Shaping an antibody Fv against a DUF5666 protein

An aspartate perched in a loop, just ahead of a proline, is the landmark of this site on the DUF5666 domain-containing protein from Bacillaceae. Beside the loop, strands present leucines and an isoleucine among charged side chains. All structures and binding outcomes here are computed predictions, not assay results.

Target: MGDKNDAVRVSFEGRIEELLDNRAIVQVEKGNFSGRVLVDLSVNETETFQVGDKIKVEYDGQVRESDPAQINTLSVKGME

Starting Fv: VH: EVQLVESGGGLVKPGGSLKLSCTASGFTFSSYSMSWVRQTPEKRLEWVAFINKDGGNTYYPDTVKGRFTISRDNAENTLYLQMSSLKSEDTAIYYCARSTDFSFGYWGLGTTLTVSS VL: DIQMTQSPSSLSASLGGRVTITCKASQDVFLLVAWYQHKPGKGPRLLIHYASRLQPGIPSRFSGSGSGRDYSFSISNLEPEDVATYYCLQSNYPYSFGAGTKLELK

Predicted complex (target, then binder):
């Protein structure tokens, strides 16, 4: 039974605008869509994130339309 | 001041169609996502459609998917809801709402749709 | 879909008193809860978003709290203008409302 190795992964880069406990509202700056998105930061158990940080996010390519948009976050990584 | 004014409600027979309008003023309409939310005769609130700021993305609950179409004209500051294949359970007061920050921060006064034979 | 179970469906309270309304979500909604006041002939009015954040212009006698699946909304120092129906909303996607609580004065 194939578990996780068949997952679609799509990425974007964005900047954290607001922290919401273990999630963040992220303004997309580079990627396949625009606007604000809710990102689950808890998928990265080793980094600490702050408002203003630039991050690279991977998700399963599914966007649930709302404002901010909602995704299934697969990974988050700090940049700069 | 933010204002949202709905219009176009009325009495329609089952299977009929109707288009609602909502005129926005007092804010930059093209900067905000919008929704339609309805209140049933039983006083339940139900979200029925979402559209993002430029109109490129729309979403609907399964109860209305395929029958309702949300659209917007940012040049005219107007939101629309095209409804077809109407059912008696679509009877409700329909509200235009500004969607942002996971909430509906501003609402109109509503327009009433009655679907009855 | 996420269901919001709102309790009670109605209540009566005295002027100057305090009431508490609860909403329980069918799954964790991560503080994405808002509270609305709705009076006949008007559109709903947003009072609280993100579980506890009071909207500008809303009196501080309105408050909200909670986490996980369990959320509460309170009105202290009840005034006649507080007679209304109150709704919770979760927005952890898709949107869904509680069934409402009708508040009356004794």
């Amino acid at each position: 039974m194939g578990d996780k190795n068949d997952a679609v992964r799509v990425s974007f880069e964005g900047r954290i605008e607001e922290l919401l406990d273990n999630r963040a509202i992220v303004q997309v700056e580079k990627g396949n869509f625009s606007g604000r998105v809710l990102v689950d930061l808890s998928v990265n158990e080793t980094e600490t994130f702050q408002v203003g940080d630039k991050i690279k996010v991977e998700y399963d390519g599914q966007v649930r339309e709302s404002d901010p948009a909602q995704i299934n976050t697969l990974s988050v990584k700090g940049m700069e | 001041e933010v204002q949202l004014v709905e219009s176009g409600g009325g009495l329609v027979k089952p299977g009929g169609s109707l288009k609602l309008s909502c005129t926005a003023s007092g804010f930059t309409f093209s900067s905000y996502s919008m929704s339609w939310v309805r209140q049933t005769p039983e006083k339940r609130l139900e979200w029925v459609a979402f559209i993002n700021k430029d109109g490129g993305n729309t979403y609907y609950p399964d109860t209305v998917k395929g029958r309702f179409t949300i659209s917007r004209d940012n040049a005219e500051n107007t939101l629309y809801l095209q409804m077809s294949s109407l059912k008696s359970e679509d009877t409700a007061i329909y509200y235009c709402a500004r969607s942002t920050d996971f909430s509906f921060g501003y609402w109109g006064l509503g327009t009433t749709l009655t679907v009855s034979s | 879909d996420i269901q919001m179970t709102q309790s009670p469906s109605s209540l009566s309270a005295s002027l100057g008193g305090r009431v508490t309304i609860t909403c329980k979500a069918s799954q964790d909604v991560f503080l994405l809860v808002a509270w609305y006041q709705h009076k006949p002939g008007k559109g709903p009015r947003l009072l609280i978003h993100y579980a506890s954040r009071l909207q500008p212009g809303i009196p501080s006698r309105f408050s909200g709290s909670g986490s996980g699946r369990d959320y509460s909304f309170s009105i202290s120092n009840l005034e006649p203008e507080d007679v209304a129906t109150y709704y919770c909303l979760q927005s952890n996607y898709p949107y869904s409302f509680g069934a409402g609580t009708k508040l009356e004065l004794k």

Numbering runs sequentially along each chain, without an antibody scheme. Antibody residues are marked heavy or light, and unmarked numbered residues belong to the target. Each candidate is compared with the parent sequence, the best design so far.

What does light p.Tyr50Trp do in CDR-L2, where the tyrosine rests on Leu20 and hydrogen-bonds to Asp21? It is predicted to weaken binding. Tryptophan covers Leu20 and Ile25 but loses the hydrogen bond, and the added nonpolar contact apparently does not compensate.

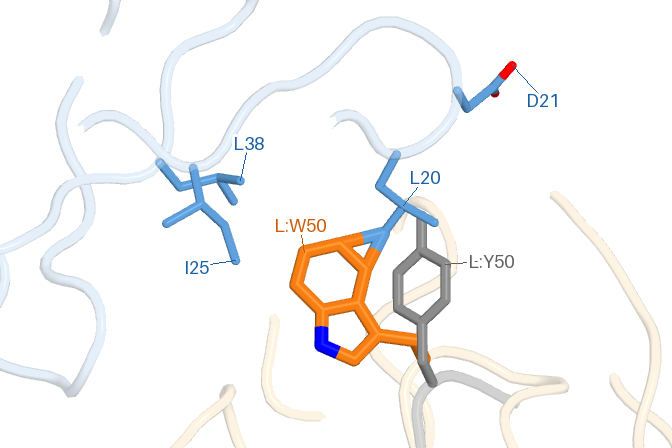
Light p.Tyr50Trp, with the old side chain gray, the new one orange, and target Leu20, Asp21, Ile25 and Leu38 blue. These views use one predicted model apiece and draw its polar contacts as dashes; the discussion ignores those that don't recur across predictions.

Can a smaller ring, light p.Tyr50His, serve Leu20 and Asp21? This candidate ranks far worse. No reliable binding arrangement emerges, so contacts cannot explain the drop.

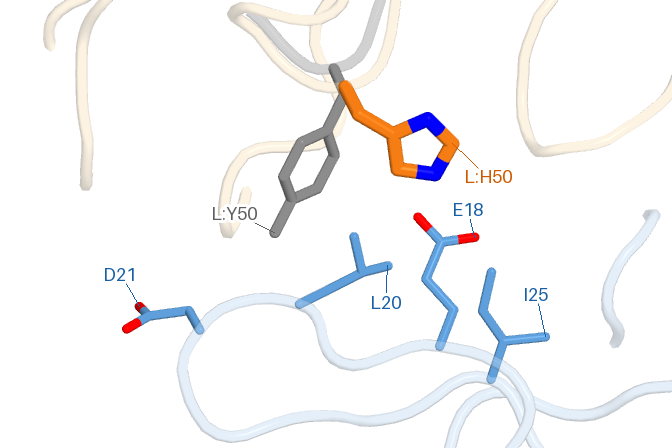
Light p.Tyr50His near target Glu18, Leu20, Asp21 and Ile25.

How does light p.Tyr50Gln fare with the same partners? The predicted effect is negative. Glutamine only grazes Glu18, Leu20 and Ile25, although light Leu31 gains contact with Leu20. A flexible amide probably covers this patch less well than the tyrosine ring.

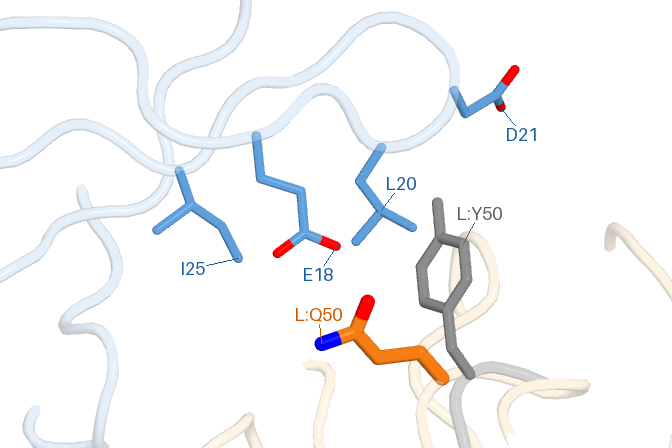
Light p.Tyr50Gln beside target Glu18, Leu20, Asp21 and Ile25.

What follows from light p.Leu32Trp, which enlarges a CDR-L1 residue that just brushes Arg23 and Leu38? It is expected to reduce affinity sharply, and the complex cannot be modelled with confidence. Crowding is possible, but there are no contacts to confirm it.

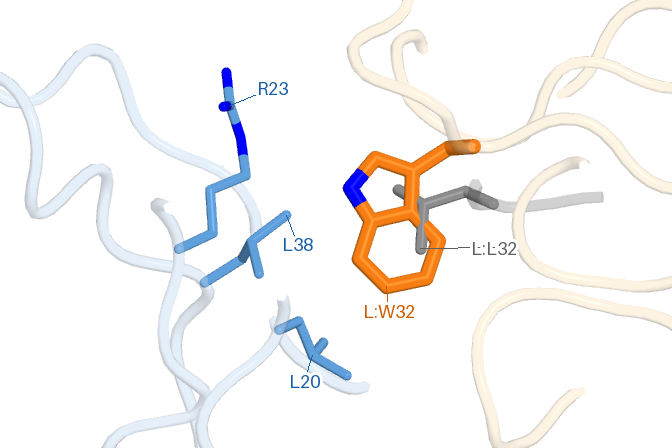
Light p.Leu32Trp with target Leu20, Arg23 and Leu38.

What happens with heavy p.Asp101Arg in CDR-H3, where the aspartate forms a salt bridge with Arg36 and a backbone-to-backbone hydrogen bond with Asp67? The candidate is far inferior by the score and has no dependable placement. A positive charge facing Arg36 would plausibly be repelled.

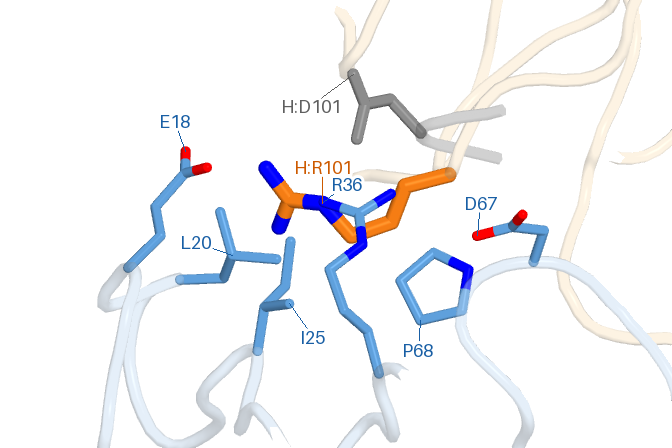
Heavy p.Asp101Arg laid onto the earlier design's pose, near target Arg36, Asp67 and Pro68.

Could heavy p.Asp101Trp replace that aspartate against Arg36 and Asp67? Binding is predicted to weaken greatly, and the docking is uncertain. A bulky ring may be a poor substitute for a short polar partner of Arg36.

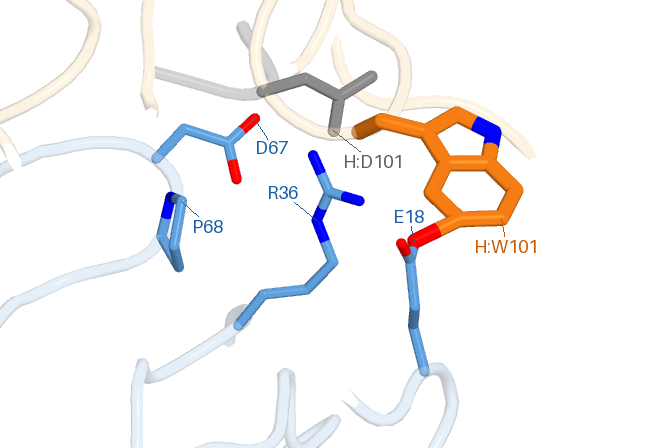
Heavy p.Asp101Trp among target Glu18, Arg36, Asp67 and Pro68.

What comes of light p.Tyr93Glu in CDR-L3, where the tyrosine lies against Arg64 and Glu65? The ranking is about level, and the starting design remains the parent sequence. Glutamate keeps only the Arg64 contact, and the light Ser91 backbone loses its bond to Gln70. New packing may offset this: heavy Tyr59 on Arg64, light Leu31 on Asp21 and light Tyr50 on Ile25.

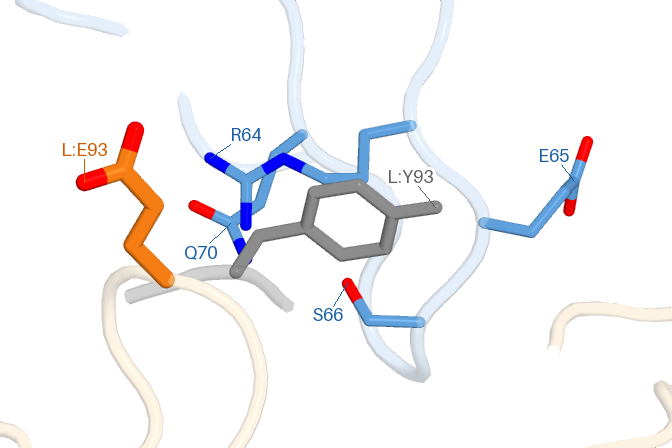
Light p.Tyr93Glu near target Arg64, Glu65, Ser66 and Gln70.

How does light p.Asn92Trp fare next door, where the asparagine hydrogen-bonds to Arg23? It is expected to enhance affinity and is carried forward. The tryptophan lies against Gln70 while its backbone bonds to Arg64 and Gln70, and the Arg23 bond and light Ser91's bond to Gln70 disappear. Light Tyr50 also reaches Ile25, and light Arg53 bonds to the Leu19 backbone. The broad ring may help seat the light chain more snugly.

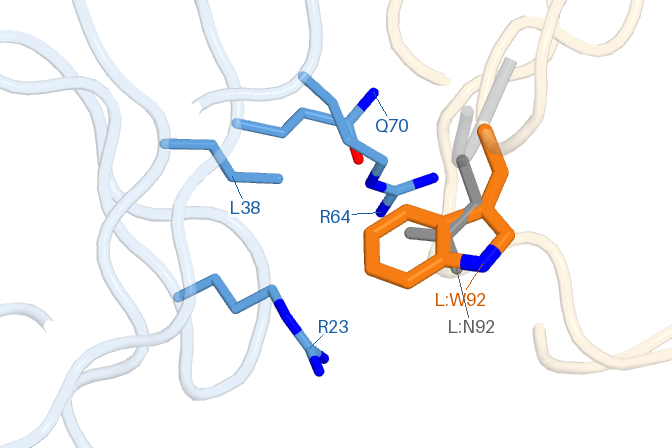
Light p.Asn92Trp with target Arg23, Leu38, Arg64 and Gln70.

Does heavy p.Thr100Ser matter in CDR-H3, where the threonine hydrogen-bonds to Arg36? The predicted effect is neutral, and threonine stays. Serine makes the same bond, suggesting that the methyl group contributes little.

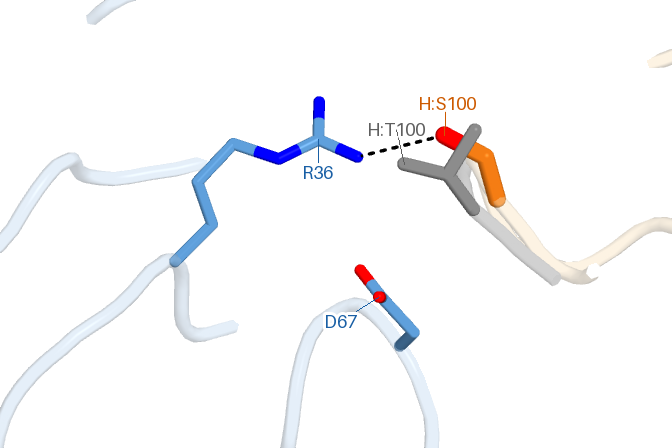
Heavy p.Thr100Ser beside target Arg36 and Asp67.

What if heavy p.Thr100Asn offers Arg36 an amide in place of that hydroxyl? This candidate ranks worse. Asparagine still bonds to Arg36, so the contacts leave the loss unexplained, though a compact hydroxyl side chain may fit the loop better.

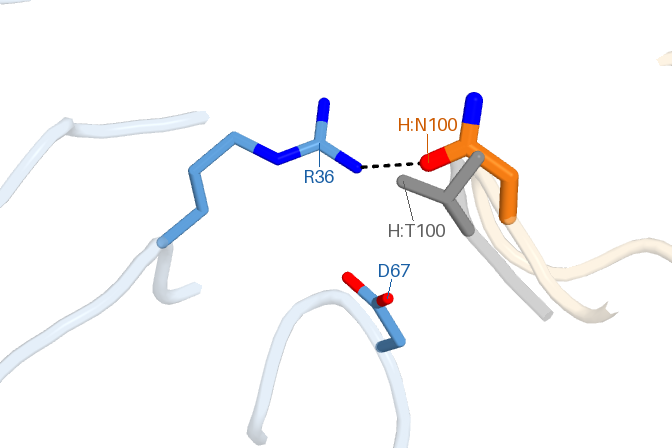
Heavy p.Thr100Asn beside target Arg36 and Asp67.

What does heavy p.Phe102Tyr change in CDR-H3, where the ring meets Leu38, Pro68 and Gln70 and the backbone pairs with that of Asp67? Predicted binding is essentially unchanged, and the substitution is not kept. Tyrosine preserves those contacts, touches Asp67 and bonds to the Pro68 and Ala69 backbones, while light Leu31 meets Asp21. The new bonds may only repay the cost of stripping water from the hydroxyl.

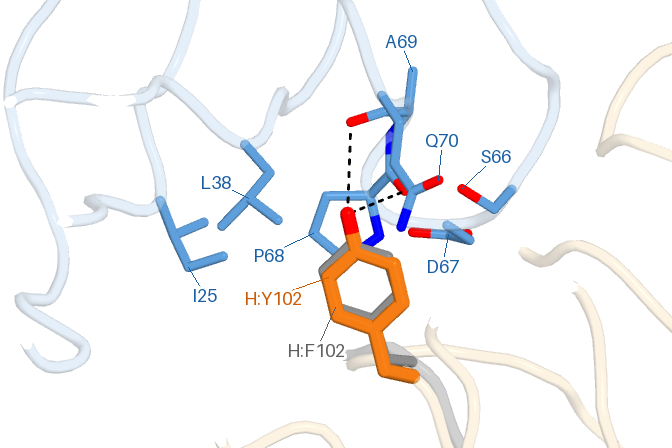
Heavy p.Phe102Tyr among target Leu38, Asp67, Pro68, Ala69 and Gln70.

What about heavy p.Ser99Glu, at a CDR-H3 serine that scarcely reaches Asp67? It is predicted to strengthen binding and joins the parent sequence. Glutamate hydrogen-bonds to the Asp67 backbone. Further bonds link heavy Asn52 to Glu65, heavy Thr100 to Asp67 and the light Pro94 backbone to Arg64, while heavy Ser33 and heavy Phe50 let go of Asp67. Reaching a backbone amide probably lets a carboxylate suit even this acidic loop.

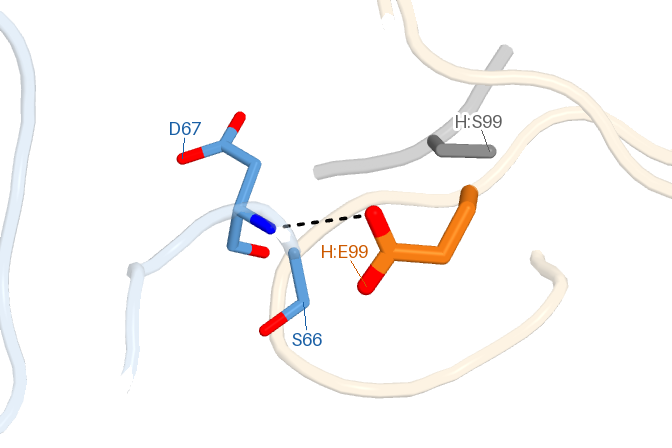
Heavy p.Ser99Glu near target Ser66 and Asp67.

How does heavy p.Phe102Leu turn out, replacing the ring that sits against Leu38, Pro68 and Gln70? The candidate is superior by the score and becomes the parent sequence. Leucine gives up Leu38 but retains Pro68, Gln70 and the backbone pairing with Asp67, and the light Ser91 backbone gains a bond to Arg64. A smaller hydrophobe may let neighbouring loops settle in a way that neither aromatic ring does.

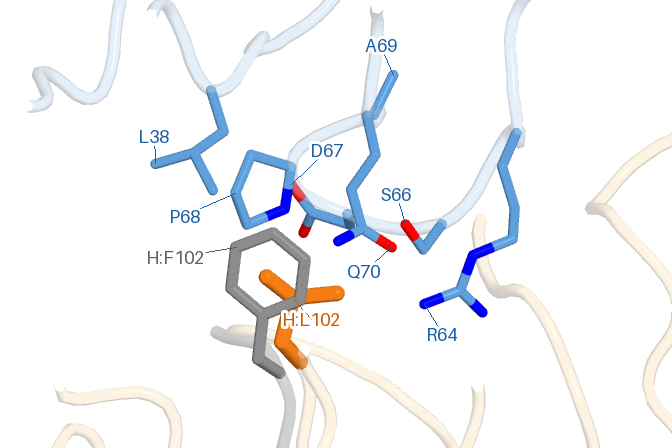
Heavy p.Phe102Leu with target Leu38, Arg64, Asp67, Pro68 and Gln70.

Does light p.Tyr50Ile suit the patch of Leu20 and Ile25 that the tyrosine now covers? The predicted effect is strongly negative. Isoleucine holds only Leu20, although light Trp92 gains Leu38. With the earlier substitutions here, this suggests that tyrosine's particular shape and reach matter more than hydrophobicity or aromaticity alone.

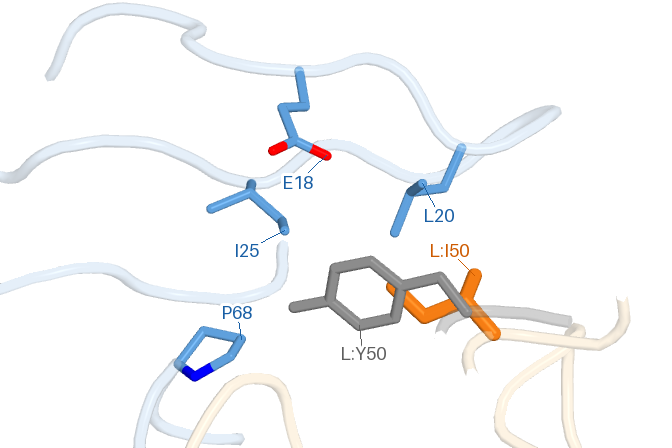
Light p.Tyr50Ile near target Glu18, Leu20, Ile25 and Pro68.

What happens when heavy p.Asp101Asn removes the charge from the salt bridge to Arg36? The candidate ranks about the same, and aspartate stays. Asparagine hydrogen-bonds to Arg36 and keeps the backbone pairing with Asp67. Set against arginine and tryptophan, it implies that a small polar partner suffices without a negative charge.

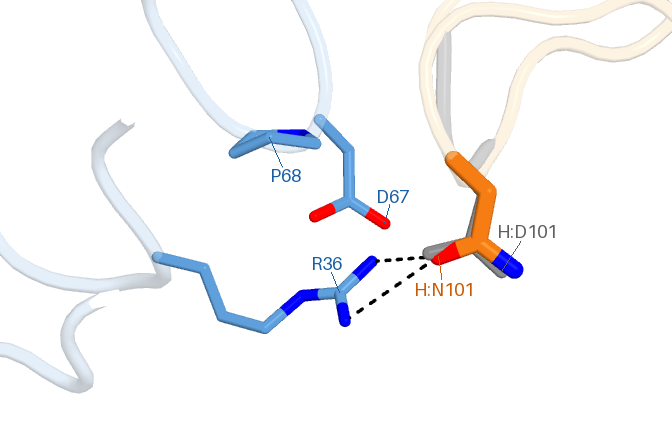
Heavy p.Asp101Asn beside target Arg36, Asp67 and Pro68.

What does heavy p.Ser33Thr do in CDR-H1, where the serine now hydrogen-bonds to the Glu65 backbone? Expected affinity holds steady, and the parent sequence is retained. Threonine exchanges that bond for packing against Ser66, apparently an even trade.

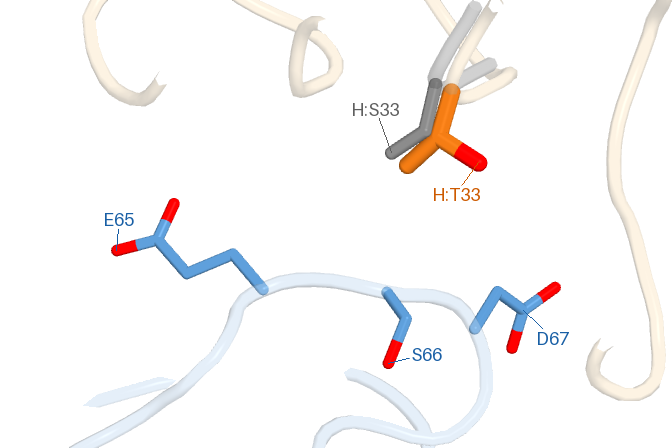
Heavy p.Ser33Thr with target Glu65, Ser66 and Asp67.

The best design overall combines light p.Asn92Trp with heavy p.Ser99Glu/p.Phe102Leu. It ranks far better than the start, and its interface is predicted with confidence.

Final Fv: VH: EVQLVESGGGLVKPGGSLKLSCTASGFTFSSYSMSWVRQTPEKRLEWVAFINKDGGNTYYPDTVKGRFTISRDNAENTLYLQMSSLKSEDTAIYYCARETDLSFGYWGLGTTLTVSS VL: DIQMTQSPSSLSASLGGRVTITCKASQDVFLLVAWYQHKPGKGPRLLIHYASRLQPGIPSRFSGSGSGRDYSFSISNLEPEDVATYYCLQSWYPYSFGAGTKLELK

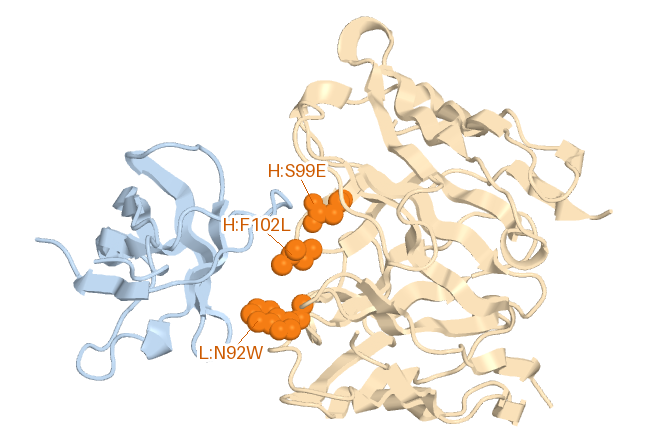
The whole final complex, with the target pale blue, the binder pale orange and side chains that differ from the start as orange spheres.

The predictions favor a binder that grips the target loop from Arg64 to Gln70, largely through hydrogen bonds involving backbone. In CDR-H3 they favor glutamate at heavy 99 to reach the Asp67 backbone, threonine or serine at heavy 100, aspartate or asparagine at heavy 101 facing Arg36, and leucine over an aromatic ring at heavy 102, against Pro68 and Gln70. They also favor tryptophan at light 92, which finally rests on Arg23 and bonds to Gln70 through its backbone, and tyrosine at light 50, over Leu20 and Ile25. The CDR-H2 contacts around Glu65 and the salt bridge from light Arg53 to Glu18 complete the modelled grip, though those positions go untested.

Heavy 33 tolerates threonine and light 93 tolerates glutamate, without predicted gain. The predictions argue against replacing light Tyr50, putting tryptophan at light 32, using asparagine at heavy 100, or placing a bulky or positive side chain at heavy 101.